# Side-chain swaps in a minibinder for a Methanocella paludicola response regulator

The target was a putative response regulator from Methanocella paludicola, possibly a single domain of it.

Target sequence: MGRGIAIVDDDKDLVDMYGKILKKRGLTVCFVAHDGHEAINKFAECNPKPSVVIMDNRLPSMHGVEATRKILKIEPKTRVIFLSADIKVENDALDAGAFIFLKKPASIYDIIKAIKSAC

Starting binder: MRLIRGVRRNPAEVRELAEILRRSMRRELASPDPESFRYAKVYFENFVFALEENGVDVAPFRERFSGLFERDPERARRKLQLVLAEVAALAD

Here is the predicted structure of the unmutated complex.
């Protein structure tokens, strides 16, 4: 398992900004995905597997709760930081195995703090 | 007076960051969603953080836009338009 981070969110501007900040801080961004099925495919092909996945819930094709379950079936040691504007999905995300739930909009400070907690 | 000075080291990177903020902020300002202010605030904070990581002195930026996301949404929208105009100069 690698030391990399994956970012899964259909907001391309958010993903682009997060990616630029994390890379500047010396973190490896293994892949980005804007779609649930895309995320699963890229995760399966990624080697080594990312240690952290930042996962949004509302994604085209497959929502983040289901994507979290599938990712953790492939690599149970991956830590999923789950983001949602809908607090009502928190229990579902944690039950799917998410390491932590953050309410959107989450600041870069909250994201970095969560990444540090997952490593 | 220019809001952002001293960006000579990474002009291309600063332009990319500015364009990201411009697109995301325009989207949020056009949105009827009451939560748009909270998203706009976070995008702006992320942008300022990213500028600082690129060696930009952000203290004048933070000071000028202190209180940008206060309780008066219409005043905040006008201030955001001024921010977008300043940021657009960096994207060009």
């Amino acid at each position: 398992m690698g030391r990399g981070i994956a970012i899964v969110d259909d907001d391309k501007d958010l993903v682009d900004m997060y990616g630029k900040i994390l890379k500047k801080r010396g973190l490896t961004v293994c892949f980005v995905a804007h779609d649930g099925h895309e995320a699963i495919n890229k995760f399966a092909e990624c080697n080594p597997k990312p240690s952290v996945v930042i996962m949004d819930n509302r994604l085209p094709s497959m929502h983040g709760v289901e994507a979290t379950r599938k990712i953790l079936k492939i690599e149970p040691k991956t830590r999923v930081i789950f983001l949602s504007a809908d607090i009502k999905v928190e229990n579902d995300a944690l039950d799917a195995g998410a390491f932590i739930f953050l309410k959107k909009p989450a600041s870069i400070y909250d994201i970095i703090k969560a990444i540090k907690s997952a490593c | 007076m220019r809001l952002i000075r001293g960006v000579r080291r990474n002009p291309a990177e600063v332009r990319e960051l500015a364009e990201i903020l411009r697109r995301s902020m325009r989207r949020e300002l056009a949105s009827p969603d009451p939560e748009s202010f909270r998203y706009a605030k976070v995008y702006f904070e992320n942008f300022v953080f990213a500028l600082e990581e690129n060696g930009v002195d952000v203290a004048p930026f933070r000071e000028r836009f202190s209180g940008l996301f206060e309780r008066d949404p219409e005043r905040a929208r006008r201030k955001l338009q001024l921010v977008l105009a300043e940021v657009a100069a960096l994207a060009d």

All structures here were predicted, and every statement about binding was computed from their interfaces rather than measured.

## Round 1

Four binder residues changed: Glu13 to Arg, Arg38 to Phe, Phe49 to Leu and Glu53 to Asp. On the target, Glu13 had grazed Lys20, Arg38 had rested on Pro105, Phe49 had covered a largely hydrophobic patch around Ile108, and Glu53 had paired with Arg25.

The variant was predicted to bind far more weakly. No reliable complex emerged, and no single swap could be blamed.

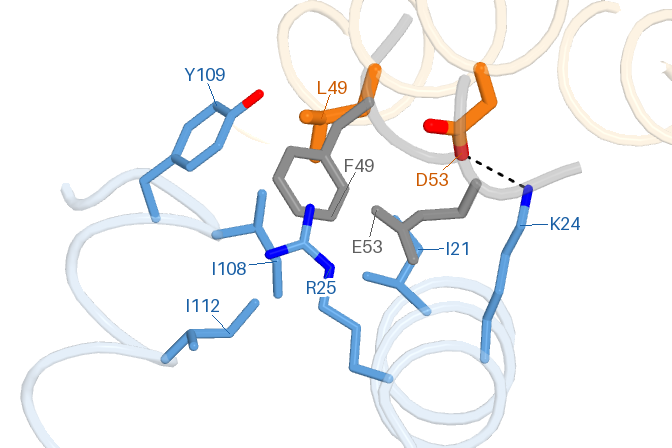
Phe49 to Leu and Glu53 to Asp near target Ile21, Arg25 and Ile108, with old side chains gray, new ones orange and target residues blue. The close-ups each come from a single predicted structure, whose polar contacts are dashed; the text counts only contacts that most of the models share.

## Round 2

The swap was Ile20 to Leu, in the binder's second helix. Isoleucine had packed against target Asp13, Asp16, Met17 and Lys20.

Binding was predicted to be weaker. Leucine kept those neighbors, but binder Asn54 lost its hydrogen bond to target Lys24. The different branching may have shifted how the helices sat.

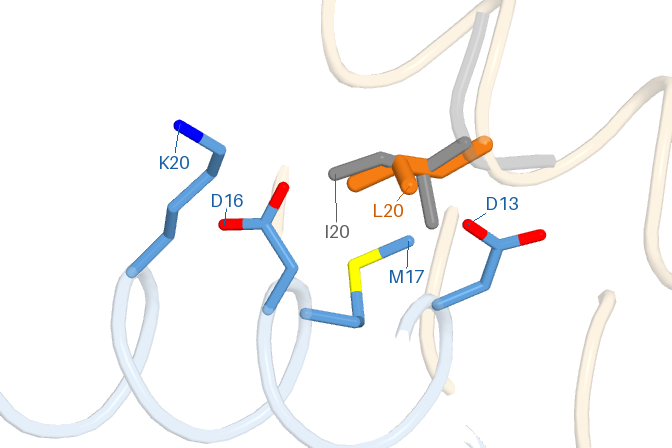
Ile20 to Leu beside target Asp13, Asp16, Met17 and Lys20.

## Round 3

The binder's third helix took Tyr39 to Gln, Asn46 to Trp, Phe47 to Ile and Phe49 to Ala. Tyr39 had lain on target Lys104 and Pro105, Asn46 had hydrogen-bonded to the Ile108 backbone, Phe47 had brushed Met17, and Phe49 had covered the hydrophobic patch.

The set was predicted to be strongly deleterious. No dependable pose was found, perhaps because so much of one helix face changed at once.

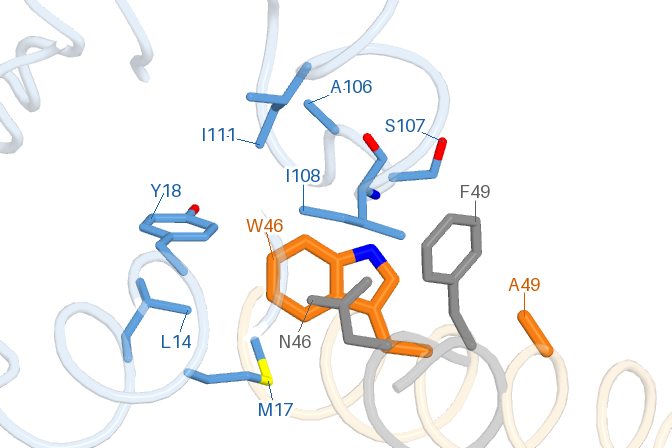
Asn46 to Trp and Phe49 to Ala near target Met17, Tyr18 and Ile108.

## Round 4

Binder Val42 to Ala was paired with Glu53 to Asp. The old residues had contacted target Pro105 and Arg25, respectively.

This design was predicted to bind more weakly than the parent sequence, still the starting binder. Both contacts survived, salt bridge included, leaving the decline unexplained.

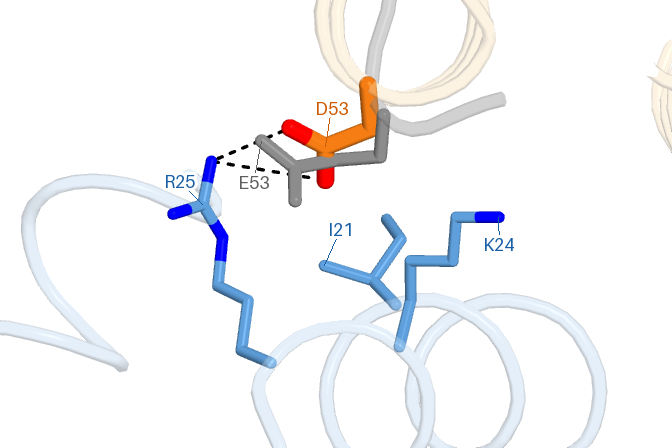
Glu53 to Asp near target Ile21, Lys24 and Arg25.

## Round 5

Binder Asn46 to Leu replaced a residue that had packed on target Ile108 and hydrogen-bonded to its backbone.

The swap was predicted to be deleterious. Leucine reached target Met17, Tyr18, Ile21 and Ile108, but could not make the hydrogen bond. Binder Ser24 gained one to target Asp13, while binder Glu16 approached the like-charged target Asp16. Broader packing apparently did not make up for the lost backbone bond.

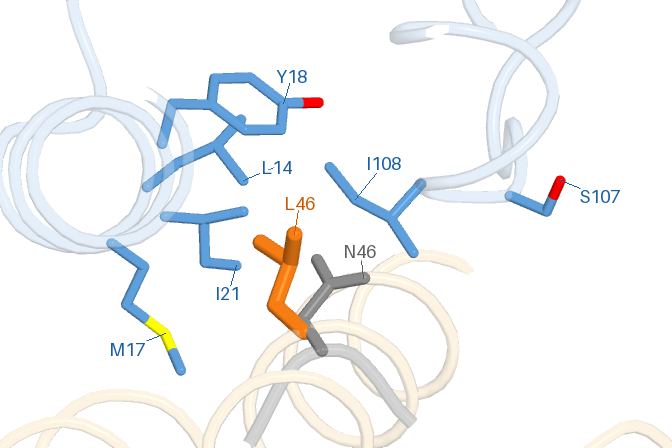
Asn46 to Leu among target Met17, Tyr18, Ile21 and Ile108.

## Round 6

Binder Leu17 to Lys altered a second-helix residue that had rested against target Met17.

Much weaker binding was predicted, with no trustworthy pose. A positive charge probably suited neither the nonpolar methionine nor nearby target Lys20.

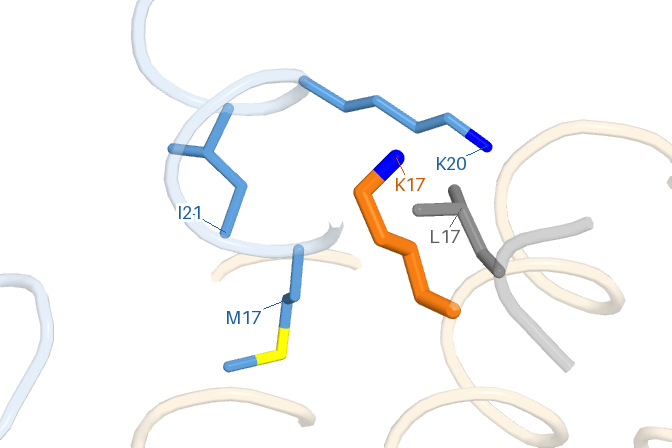
Leu17 to Lys near target Met17, Lys20 and Ile21.

## Round 7

The swap was binder Tyr39 to Ile. The tyrosine had leaned on the target loop at Lys104 and Pro105.

This was predicted to be highly deleterious, and the complex could not be modelled with confidence. Aromatic rings stack well on proline and along lysine's carbon chain, which a short, branched residue may have been unable to imitate.

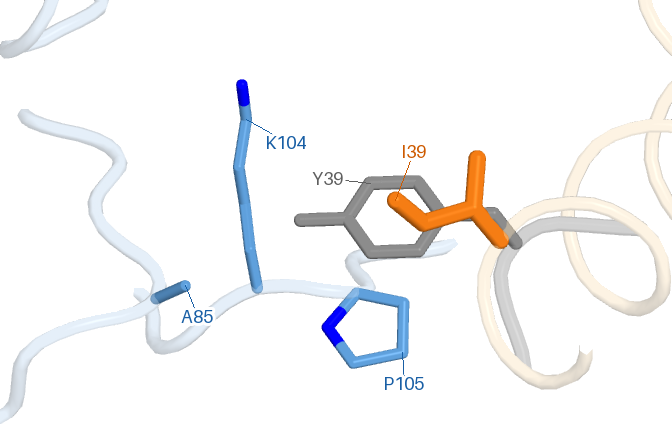
Tyr39 to Ile beside target Ala85, Lys104 and Pro105.

## Round 8

Binder Leu17 to Tyr revisited the contact with target Met17.

The variant was predicted to bind more weakly. Tyrosine touched both Met17 and Lys20 of the target, so lost contact was not the explanation. The site may have preferred a smaller, wholly nonpolar side chain.

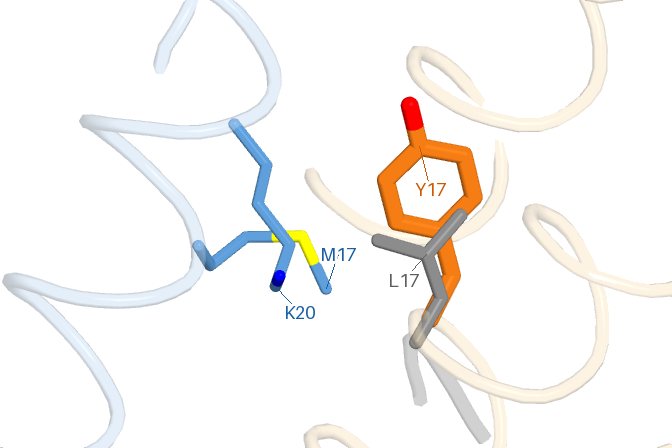
Leu17 to Tyr against target Met17 and Lys20.

## Round 9

Binder Phe49 to Met was tested alone. The ring had touched target Ile21, Arg25, Ile108, Tyr109 and Ile112.

Predicted binding weakened, although methionine met the same residues. Its flexibility may have been a cost, but the contacts gave no clear reason.

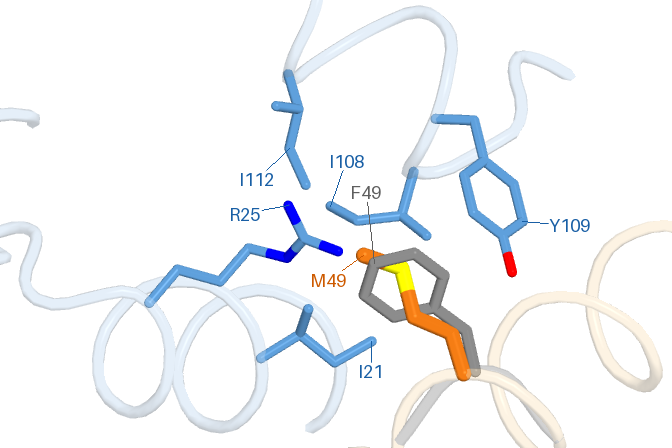
Phe49 to Met against target Ile21, Arg25, Ile108, Tyr109 and Ile112.

## Round 10

Binder Arg38 to Tyr exchanged a residue that had packed on target Pro105, close to the like charge of Lys103.

The design was predicted to bind far more weakly and had no reliable pose. Removing an apparent repulsion was thus not enough; arginine's long, flexible chain may have fitted this loop better than a ring.

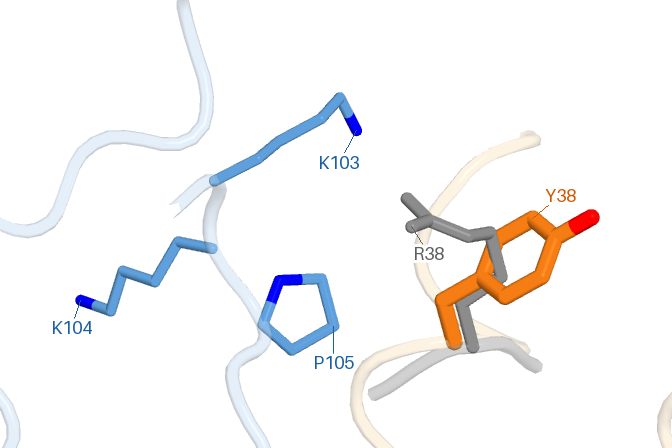
Arg38 to Tyr near target Lys103, Lys104 and Pro105.

## Round 11

The swap was binder Phe47 to Ile, at a position that had only skimmed target Met17.

It was predicted to be deleterious. Binder Ile47 and Asn46 now packed on Met17, and Glu16 on target Lys20, but binder Leu17 lost its hold on the methionine. The rearrangement may have displaced a more useful contact.

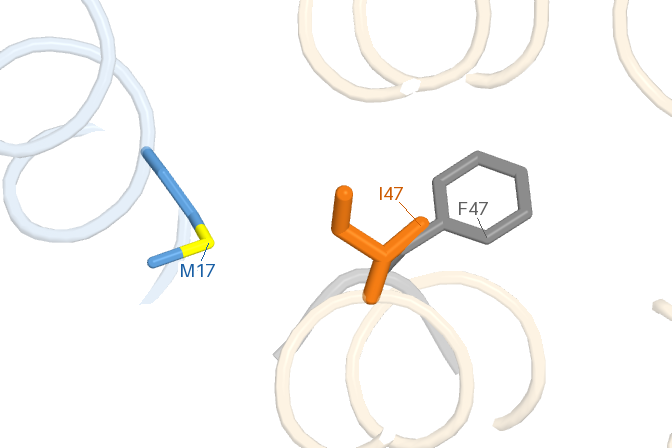
Phe47 to Ile beside target Met17.

## Round 12

Binder Ser24 to Leu changed a second-helix residue that had made only glancing contact with target Asp13.

The variant was predicted to bind more tightly and became the parent sequence. Leucine packed on Asp13, and binder Glu13 formed a salt bridge with target Lys20, although binder Tyr43 lost its hydrogen bond to target Asp11. The larger, helix-favoring residue probably filled space that serine had left open.

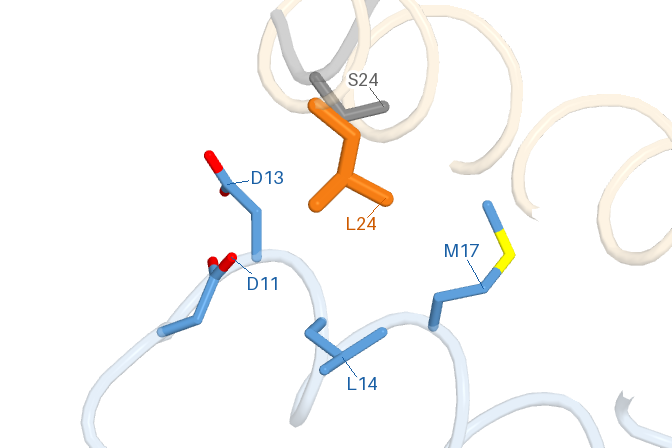
Ser24 to Leu near target Asp11, Asp13, Leu14 and Met17.

## Round 13

The binder received Leu17 to Glu, Ile20 to Leu, Tyr39 to Arg and Arg62 to Ile. Leu17 and Ile20 had both packed on target Met17 and Lys20, Tyr39 had lain on Lys104 and Pro105, and Arg62 had grazed Tyr109.

Together they were predicted to be severely deleterious. Binder Glu17 and Glu13 formed salt bridges with target Lys24, the latter leaving Lys20. Leu20 kept its position's contacts, Arg39 held only Pro105, and Ile62 had no lasting partner. Binder Ala50 also left target Ile21. The new charge pairs seemingly could not repay the lost packing.

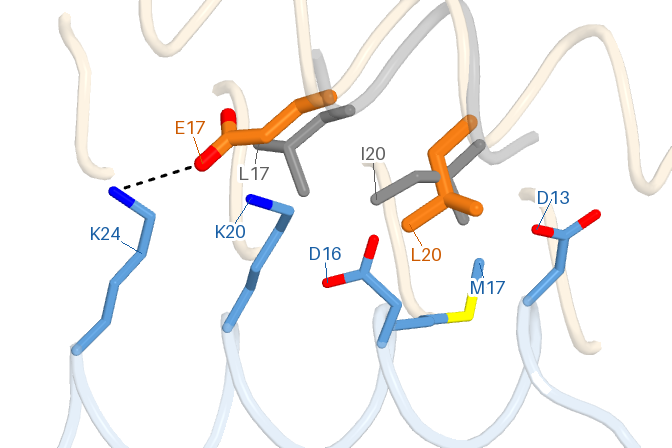
Ile20 to Leu and Leu17 to Glu near target Met17, Lys20 and Lys24.

## Round 14

Binder Tyr39 to Glu placed an acid where the ring had met target Lys104 and Pro105.

Far weaker binding was predicted. Glutamate touched Pro105 but formed no salt bridge with Lys104, and binder Glu13 and Phe47 lost contact with target Lys20 and Met17. As with isoleucine, the missing aromatic surface was the likely cause.

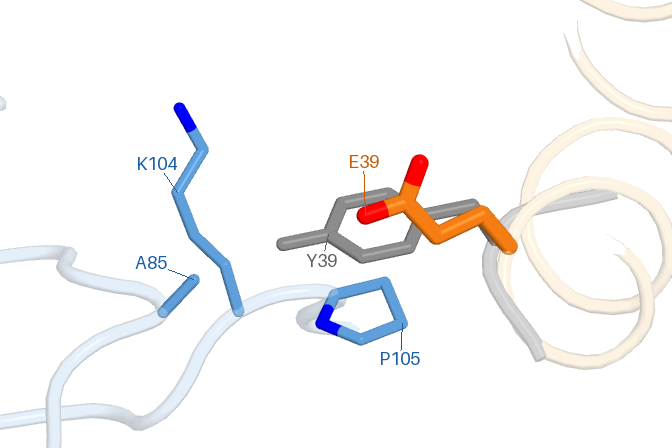
Tyr39 to Glu beside target Ala85, Lys104 and Pro105.

## Round 15

The binder swaps were Val7 to Lys, Leu24 to Ser, Glu53 to Asp and Ala89 to Glu. Leu24 had packed on target Asp13 and Glu53 had paired with Arg25; the others had no steady target contact.

The combination was predicted to bind more weakly. Asp53 kept the salt bridge and binder Tyr43 regained its bond to target Asp11, but Ser24 hardly reached Asp13. Undoing round 12 was a plausible cause, though not isolated here.

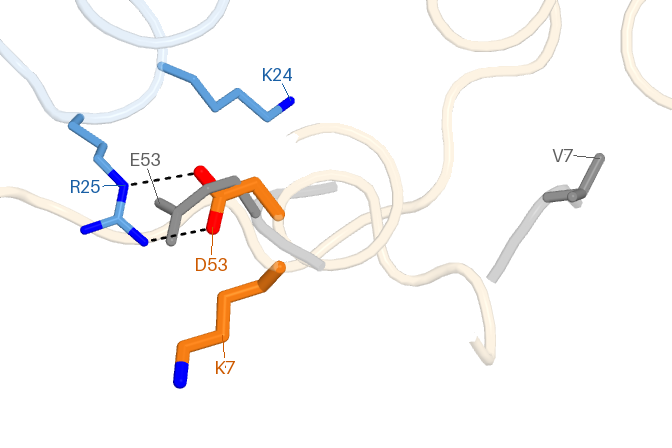
Glu53 to Asp and Val7 to Lys, with target Lys24 and Arg25.

## Round 16

Binder Leu21 to Phe accompanied Phe49 to Val. Leu21 had brushed target Met17, while Phe49 had spanned the patch from Ile21 to Tyr109.

The pair was predicted to be beneficial, and both entered the parent sequence. Phe21 still only grazed Met17. Val49 touched just Ile108 and Tyr109, while binder Glu53 settled against target Ile21, Lys24 and Arg25. Compact valine may have made room for this, but neither swap was tested alone.

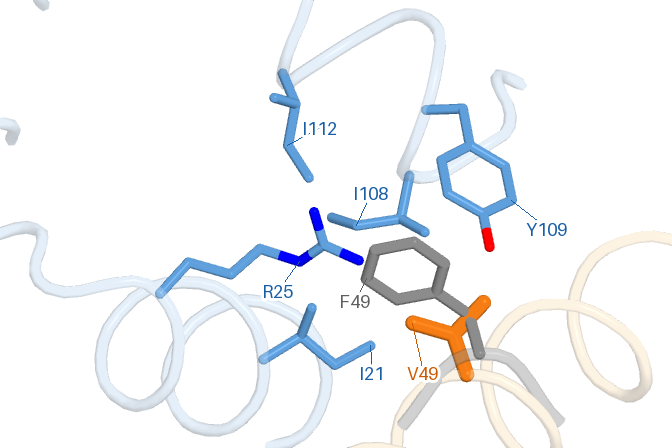
Phe49 to Val near target Ile21, Arg25, Ile108 and Tyr109.

## Round 17

Binder Leu24 to Gly removed the side chain that had packed on target Asp13.

This variant was predicted to bind much more weakly. Gly24 scarcely touched Asp13, and binder Asn46 lost both its packing and its hydrogen bond to target Ile108. Binder Arg27 and Tyr43 gained polar contacts with target Asp13 and Asp11, but binder Glu28 neared Asp11's like charge. Glycine probably both emptied the site and loosened the helix.

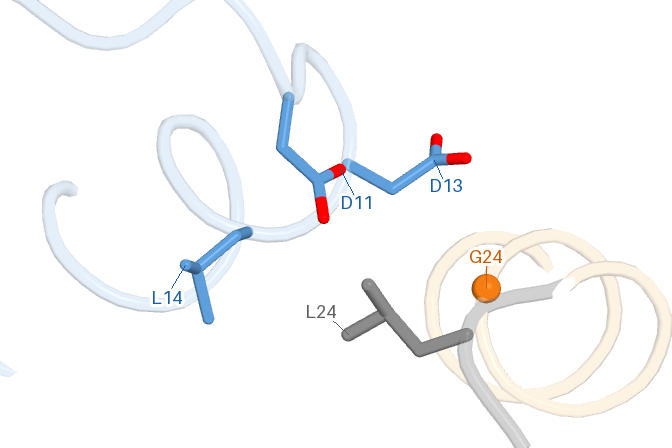
Leu24 to Gly near target Asp11, Asp13 and Leu14.

## Round 18

The binder took Val7 to Glu, Tyr43 to His, Glu53 to Asp and Asp72 to Pro. Tyr43 had lightly touched target Asp11 and Leu14, and Glu53 had packed on Ile21, Lys24 and Arg25, forming a salt bridge with the last. Loop residues Val7 and Asp72 had no steady target contact.

Tighter binding was predicted, and all four swaps were kept. His43 only grazed Leu14, Asp53 retained just the salt bridge, and Glu7 and Pro72 remained without partners. These contacts did not explain the gain, and Asp53 had also appeared in weaker combinations.

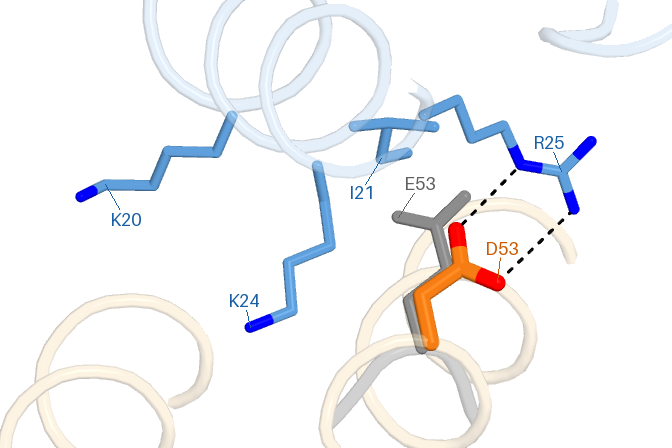
Glu53 to Asp near target Lys20, Ile21, Lys24 and Arg25.

## What the target favored

The best design combined the swaps from rounds 12, 16 and 18. Its interface was modelled confidently, and it was predicted to bind far more tightly than the starting binder.

Final binder: MRLIRGERRNPAEVRELAEIFRRLMRRELASPDPESFRYAKVHFENFVVALEDNGVDVAPFRERFSGLFERPPERARRKLQLVLAEVAALAD

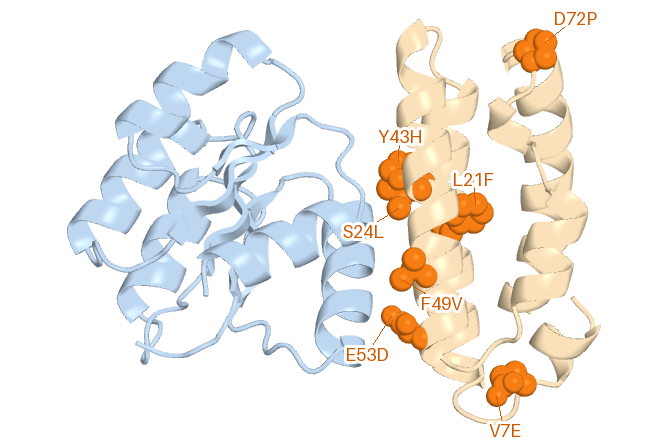
The final complex, with the target pale blue, the binder pale orange and side chains that differ from the start as orange spheres.

On the binder's second helix, the predictions favored aliphatic Leu17, Ile20 and Leu24 along the target surface from Asp13 to Lys20. Complementary charges flanked them: binder Glu13 and Glu16 paired with target Lys20, and binder Arg23 and Arg27 with the acidic Asp11 and Asp13 region.

On the third helix, they favored aromatic Tyr39, with Arg38 and Val42, around target Pro105, and Asn46 to hydrogen-bond with the Ile108 backbone. The best design also placed compact Val49 on target Ile108 and Tyr109, Ala50 on Ile21, and an acid at binder position 53 opposite Arg25.

The predictions disfavored charge or a large ring at binder position 17, glycine at 24, a ring at 38, losing the ring at 39 or 47, and trading the hydrogen bond at 46 for hydrophobic packing.